Engineer: The target is a type II toxin-antitoxin system PemK/MazF family toxin from Methanomicrobiales: MCGRSTHTEGWRMTEPAQGSIILVDFSYSNQSQSKVRPALVVSNSRYNRISRDVIVMKITSRKPKMMAVGLTNADLSTGSLDHSSFVQADGIYALEKDLICDTIGIVNAAKMREIQNLVSELFSPDSE

The starting binder is a nanobody: QVQLVESGGGLVQAGGSLRLSCTASGYISSIYILAWYRQAPGKERELVAAILNSGGTKYADSVKGRFTISRDNTKNTVSLQMDSLKPEDTAVYYCNAEKAGYDDYPNEEFWGQGTQVTVSS

Structure prediction before any mutation:
Amino acid sequence: MCGRSTHTEGWRMTEPAQGSIILVDFSYSNQSQSKVRPALVVSNSRYNRISRDVIVMKITSRKPKMMAVGLTNADLSTGSLDHSSFVQADGIYALEKDLICDTIGIVNAAKMREIQNLVSELFSPDSE
Amino acid sequence: QVQLVESGGGLVQAGGSLRLSCTASGYISSIYILAWYRQAPGKERELVAAILNSGGTKYADSVKGRFTISRDNTKNTVSLQMDSLKPEDTAVYYCNAEKAGYDDYPNEEFWGQGTQVTVSS
Repeated sequence: MCGRSTHTEGWRMTEPAQGSIILVDFSYSNQSQSKVRPALVVSNSRYNRISRDVIVMKITSRKPKMMAVGLTNADLSTGSLDHSSFVQADGIYALEKDLICDTIGIVNAAKMREIQNLVSELFSPDSE
Repeated sequence: QVQLVESGGGLVQAGGSLRLSCTASGYISSIYILAWYRQAPGKERELVAAILNSGGTKYADSVKGRFTISRDNTKNTVSLQMDSLKPEDTAVYYCNAEKAGYDDYPNEEFWGQGTQVTVSS
């Protein structure tokens, strides 16, 4: 569905909240691979309201070599995933809201704090 | 692994109503996009309506205002309420479920066997 539209008329979506698992539609790619990918919204509601973008982290089915945070249905306050997944906490990017196809779940506060702690460590100043 | 079974098709007079239902044999999670397609004789299969987990909907122009799609994830169902039916709505209607993919998991797509809807003038 997300990857089947040939026109720019998109789905109507509500403003994504921090902790939302979203589906991102790259259907206009010339690739034969899957055109829809999950991502985690990590930007807060103030940023999300003002910006054309949200800040997200990549979600993958393979464990990244580093900065991997496991994500299972027990970590969701709403919704479900069909596969054990990983948040790649260093896989941070800005995403135009128009590319958001759907919201499929919300990560609970405990898991979000775990992710935030890893990012804080990643960005900590070098000692010396 | 998902099997889809449609019901509710049949013969109806123009101006009448039908409600199609589709039940999945397996679990329908939040990552599924659910839809109804139709195919009239001699024509290509076309999207009728689709619904996202979040409740977002999309309709073919020819059915807007007359048809309503809905889903219930707890019952693994998607439904199509068809009102003000016209002879041109005559077709086989197919339930469709598309599972969103990841890098390691391609999109998967499942189809029902179809149910005939016939609208007589």

How does it sit?

Analyst: Every structure and outcome here is predicted, and none is measured. Numbering is sequential along each chain, without an antibody scheme. CDR1 lies against the target's S80, D82 and I104, CDR2 hydrogen-bonds to its D102 and T103, and CDR3 reaches its P38, S61 and H83.

Engineer: Is binder mutation A to V at position 50 better, worse or the same for binding?

Analyst: About the same, as predicted, so the starting design remains the current lead. Alanine rests against target M1 while valine finds no steady partner, suggesting that contact is dispensable.

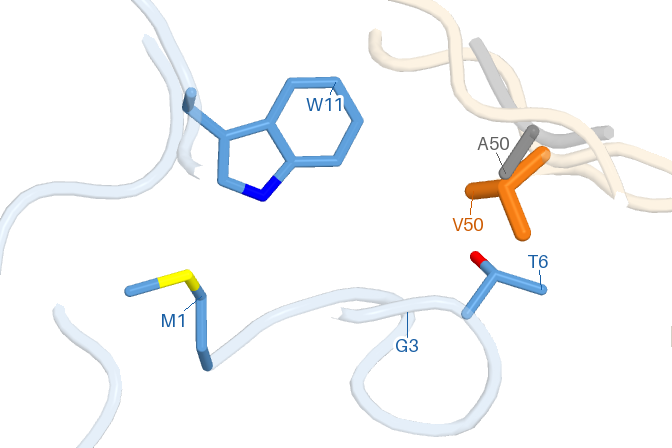
A to V at position 50 near target M1 and W11, with the old side chain gray, the new orange and target residues blue. These views use one predicted model apiece and draw its polar contacts as dashes; the text counts only contacts that most of the models share.

Engineer: Is N to D at position 107 expected to increase affinity?

Analyst: No real change is expected. The hydrogen bond to target S34 fades, while binder D103 gains bonds to target S61, possibly compensating.

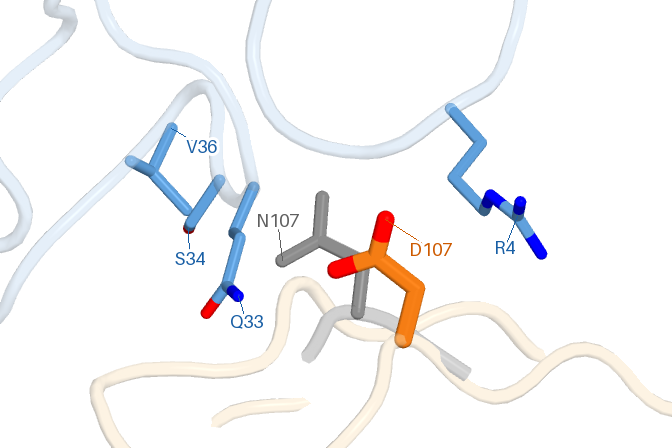
N to D at position 107, near target S34 and V36.

Engineer: Is Y to W at position 27 tolerated?

Analyst: Yes, with predicted affinity essentially unchanged. In this pose, either ring only grazes target S80 and D82.

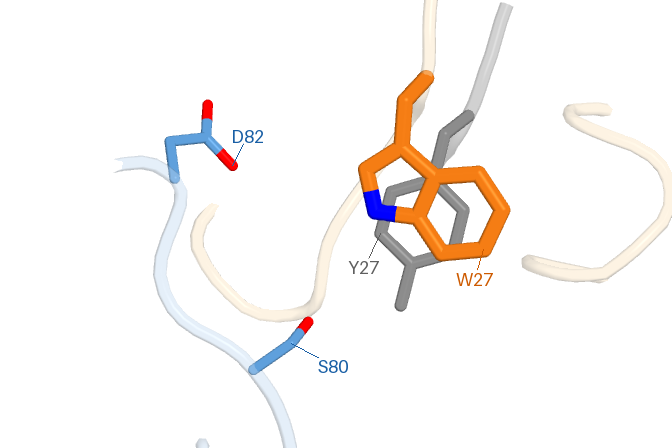
Y to W at position 27, near target S80 and D82.

Engineer: Describe the effect of Y to F at position 105.

Analyst: Predicted affinity holds steady. Both rings lie against target S61 and H83, so the hydroxyl seems unnecessary. No mutation so far is kept.

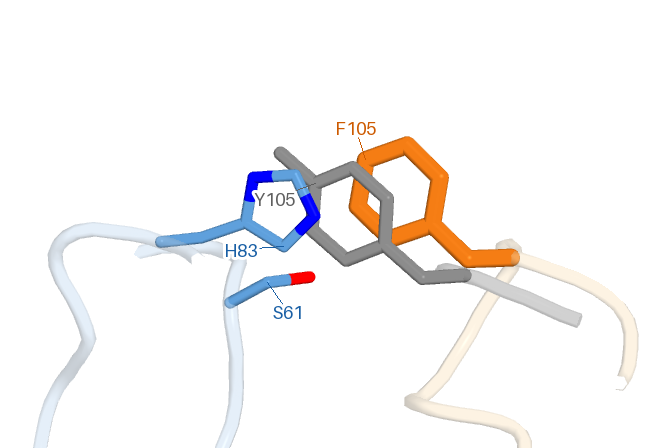
Y to F at position 105, near target S61 and H83.

Engineer: Which way does binding move with S to N at position 30, N to D at 53 and G to F at 56?

Analyst: Downward, in the prediction. Binder S30 and N53 originally hydrogen-bond to the target's backbone, while G56 skims target W11. The variant cannot be placed reliably, so its contacts offer no explanation.

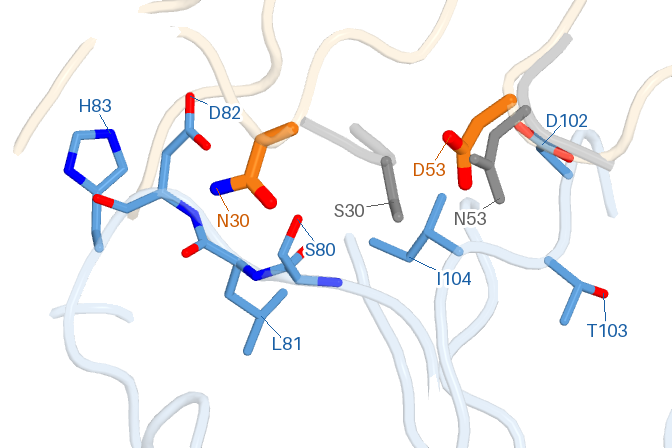
S to N at position 30 and N to D at 53, overlaid on the earlier pose near target S80 and D102.

Engineer: How does N to Y at position 53 compare with the current lead?

Analyst: Predicted binding is far better, and this becomes the current lead. Tyrosine keeps the backbone bond to target D102 and trades a bond to target T103 for packing against neighboring I104. An aromatic ring plausibly suits that hydrophobic side chain, although the pose also shifts, bringing binder Y27 against target D82 and H83.

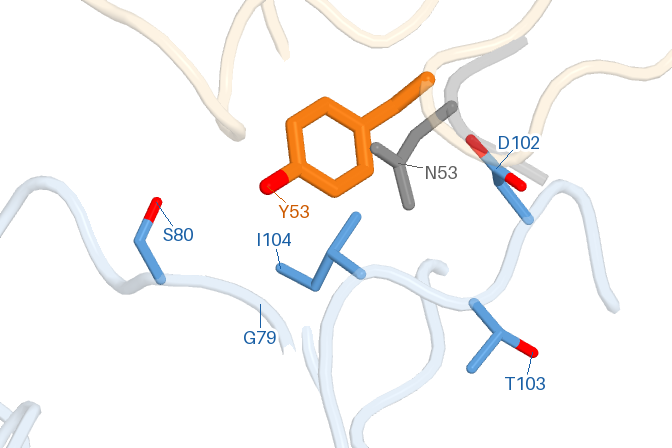
N to Y at position 53, near target D102, T103 and I104.

Engineer: Should S to I at position 29, Y to F at 53 and E to L at 108 increase affinity?

Analyst: No, a large decrease is expected. Binder F53 retains tyrosine's contacts, and position 108 loses only a glancing touch. Binder I29 loses serine's hydrogen bonds to target S80 and D82, a plausible cause that this round cannot isolate.

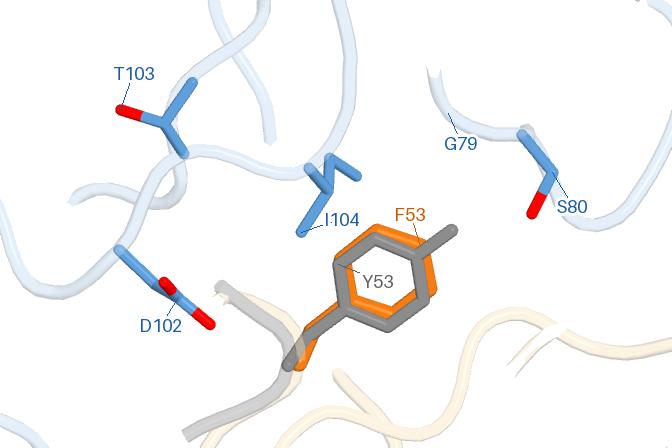
Y to F at position 53, near target D102 and I104.

Engineer: Is Y to D at position 27 tolerated?

Analyst: No, predicted affinity drops. Aspartate loses the ring's contact with target H83 and stays against target D82, where like charges may repel.

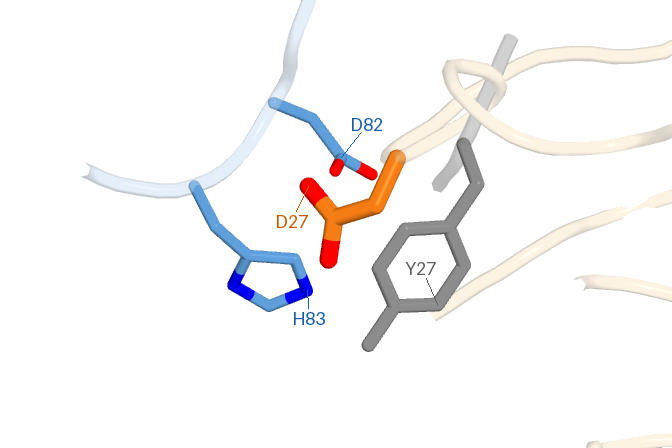
Y to D at position 27, near target D82 and H83.

Engineer: What happens with K to S at position 58, Y to N at 105 and N to E at 107?

Analyst: Predicted affinity falls sharply. In the current lead, these residues touch the target's E9 and W11, its H83, and its K35 and V36, respectively. No dependable pose emerges for the variant, leaving the cause open.

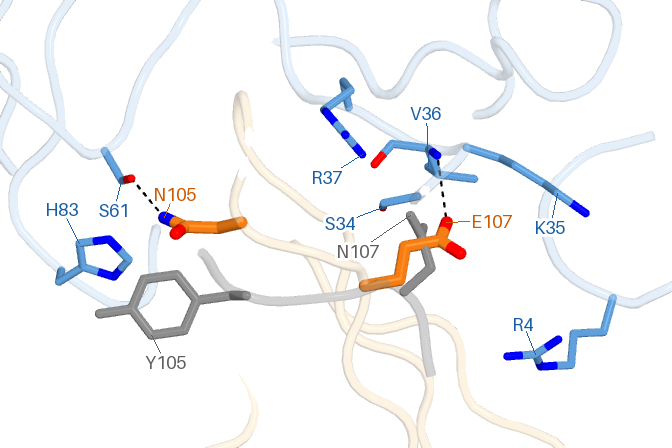
N to E at position 107 and Y to N at 105, near target K35, V36 and H83.

Engineer: Give the direction for E to F at position 98, Y to W at 102 and Y to H at 105.

Analyst: Upward: modelled binding improves, and all three join the current lead. In a shifted pose, binder W102 still covers target P38, I59, T60 and S61, but loses tyrosine's contacts with target H83 and S85. Binder H105 adds a hydrogen bond to target H83. Binder F98 gives up glutamate's bonds to target R4 and S5 without finding a steady partner. The broader ring or the new bond may help, but neither is isolated.

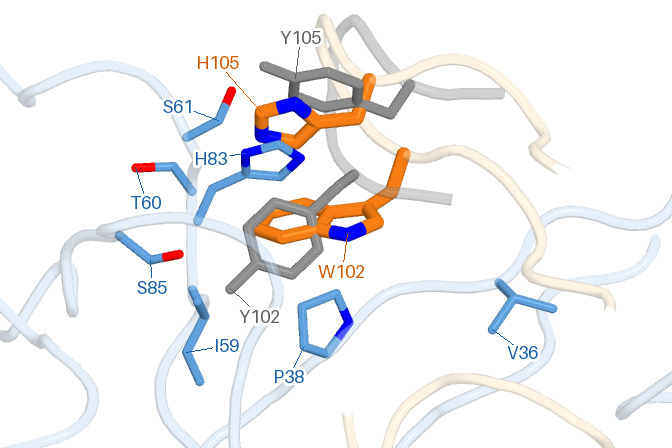
Y to W at position 102 and Y to H at 105, near target P38, S61 and H83.

Engineer: Is I to F at position 31 better, worse or the same?

Analyst: Better in predicted binding, and it is carried forward. Phenylalanine keeps isoleucine's contacts with target L23 and I104 and also reaches target P38, L81 and D82. The larger ring probably fills this mostly hydrophobic patch more completely.

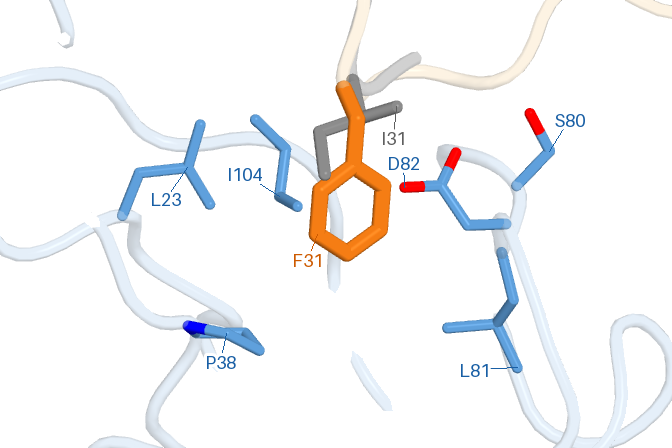
I to F at position 31, near target L23, P38, L81 and I104.

Engineer: Is A to Y at position 50 expected to raise affinity?

Analyst: No, little change is expected, so alanine stays. Despite its size, tyrosine only brushes target M1, which alanine sits against. As with valine, extra bulk seems to add nothing.

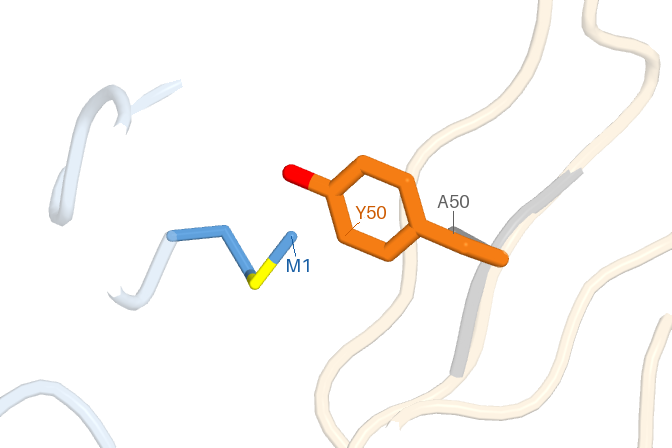
A to Y at position 50, near target M1.

Engineer: Are A to V at position 50, Y to N at 53 and F to M at 98 tolerated?

Analyst: No, much predicted affinity is lost. Binder V50 still touches target M1. Binder F98 rests on target G3 and R4 in the current lead, whereas methionine meets target V36. Binder N53 touches target I104 but loses tyrosine's packing and hydrogen bond at target G79. The earlier single mutation makes this reversal the likeliest cause, though position 98 may contribute.

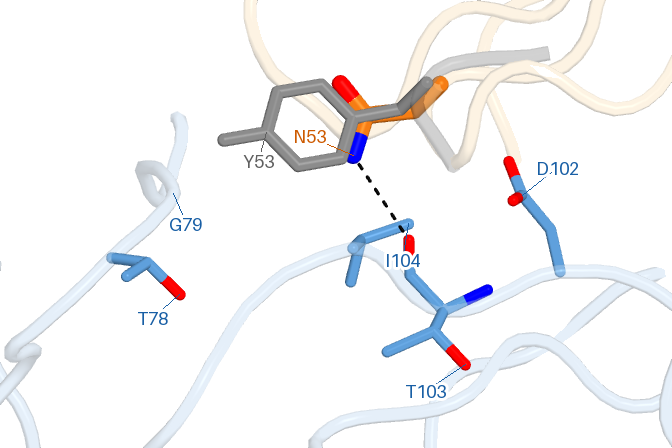
Y to N at position 53, near target G79 and I104.

Engineer: Describe the change from L to K at position 52, S to Y at 54 and F to D at 98.

Analyst: Predicted affinity falls. Binder K52 leaves target M1 for W11 and C101, and binder D98 replaces packing with a salt bridge to target R4. Binder Y54 reaches target T78 but loses serine's bonds to target D102. Those bonds may outweigh the additions, but the effects cannot be separated.

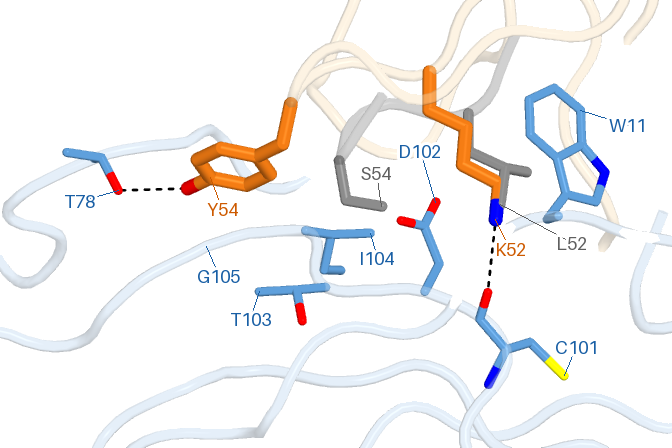
S to Y at position 54 and L to K at 52, near target W11, T78 and D102.

Engineer: Which way does K to Y at position 99 move binding?

Analyst: Steeply downward, by prediction. Tyrosine still touches target D82 and bonds to target H83, but cannot form lysine's salt bridge with that aspartate. The positive charge probably matters, although contacts with target G3 and R4 also disappear elsewhere.

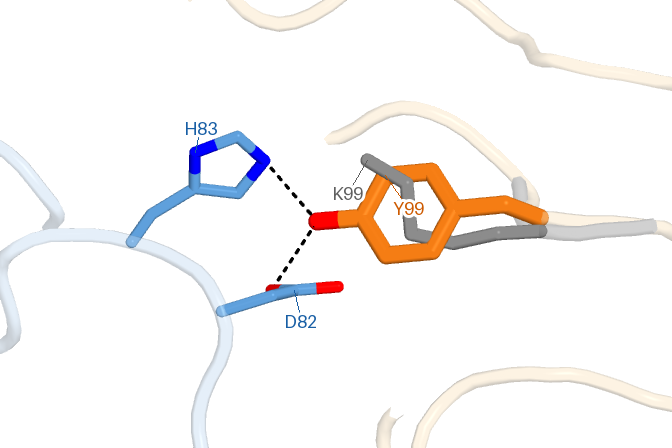
K to Y at position 99, near target D82 and H83.

Engineer: How does S to G at position 29 compare with the current lead?

Analyst: It is predicted to bind worse. Glycine loses serine's hydrogen bond and packing with target D82, and binder Y27 and S30 lose bonds too. The missing hydroxyl and added flexibility may loosen CDR1.

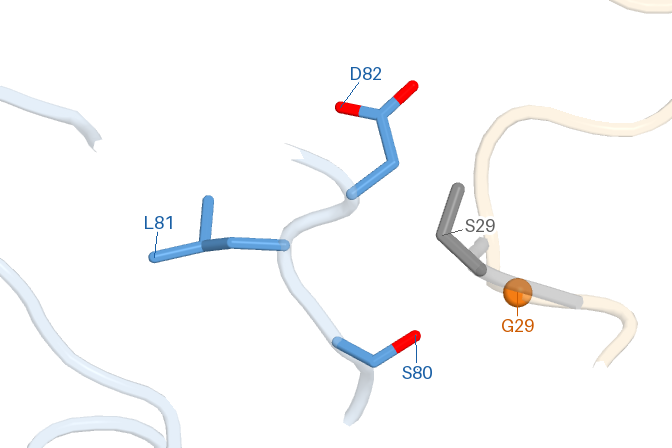
S to G at position 29, near target S80, L81 and D82.

Engineer: Should A to Y at position 50, T to F at 57 and W to M at 102 increase affinity?

Analyst: No, a decrease is expected. Binder Y50 leaves target M1, binder F57 gains contacts with target E9 and G10, and binder M102 loses tryptophan's contacts with target I59 and H83. Since Y50 alone is neutral, suspicion falls on the lost ring, though F57 could contribute.

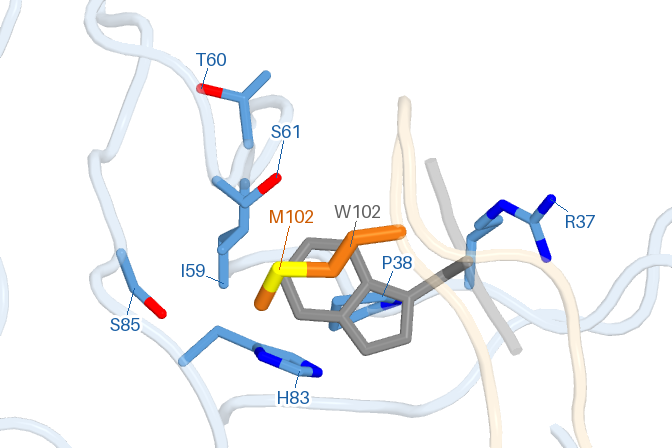
W to M at position 102, near target P38, I59 and H83.

Engineer: Which design is best overall?

Analyst: The one carrying F31, Y53, F98, W102 and H105, predicted to bind far better than the start, with a confidently modelled interface: QVQLVESGGGLVQAGGSLRLSCTASGYISSFYILAWYRQAPGKERELVAAILYSGGTKYADSVKGRFTISRDNTKNTVSLQMDSLKPEDTAVYYCNAFKAGWDDHPNEEFWGQGTQVTVSS

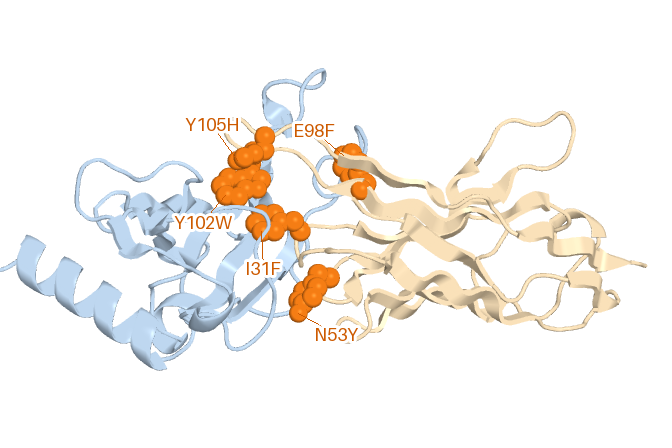
The final complex, with the target pale blue, the binder pale orange and side chains changed from the start as orange spheres.

Engineer: What does this target want from a binder?

Analyst: The predictions favor aromatic rings on its hydrophobic patches: binder Y53 against target G79 and I104, and binder F31 among target L23, P38, L81 and I104. Binder F98, W102 and H105 are favored as a group.

They also favor polar partners for the target's aspartates: positively charged binder K99 and small, hydrogen-bonding S29 at target D82, and probably binder S54 at target D102. In the binder, extra bulk at position 50 brings no predicted gain, and the changes to avoid are aspartate at 27, glycine at 29, losing the ring at 53 and removing the charge at 99.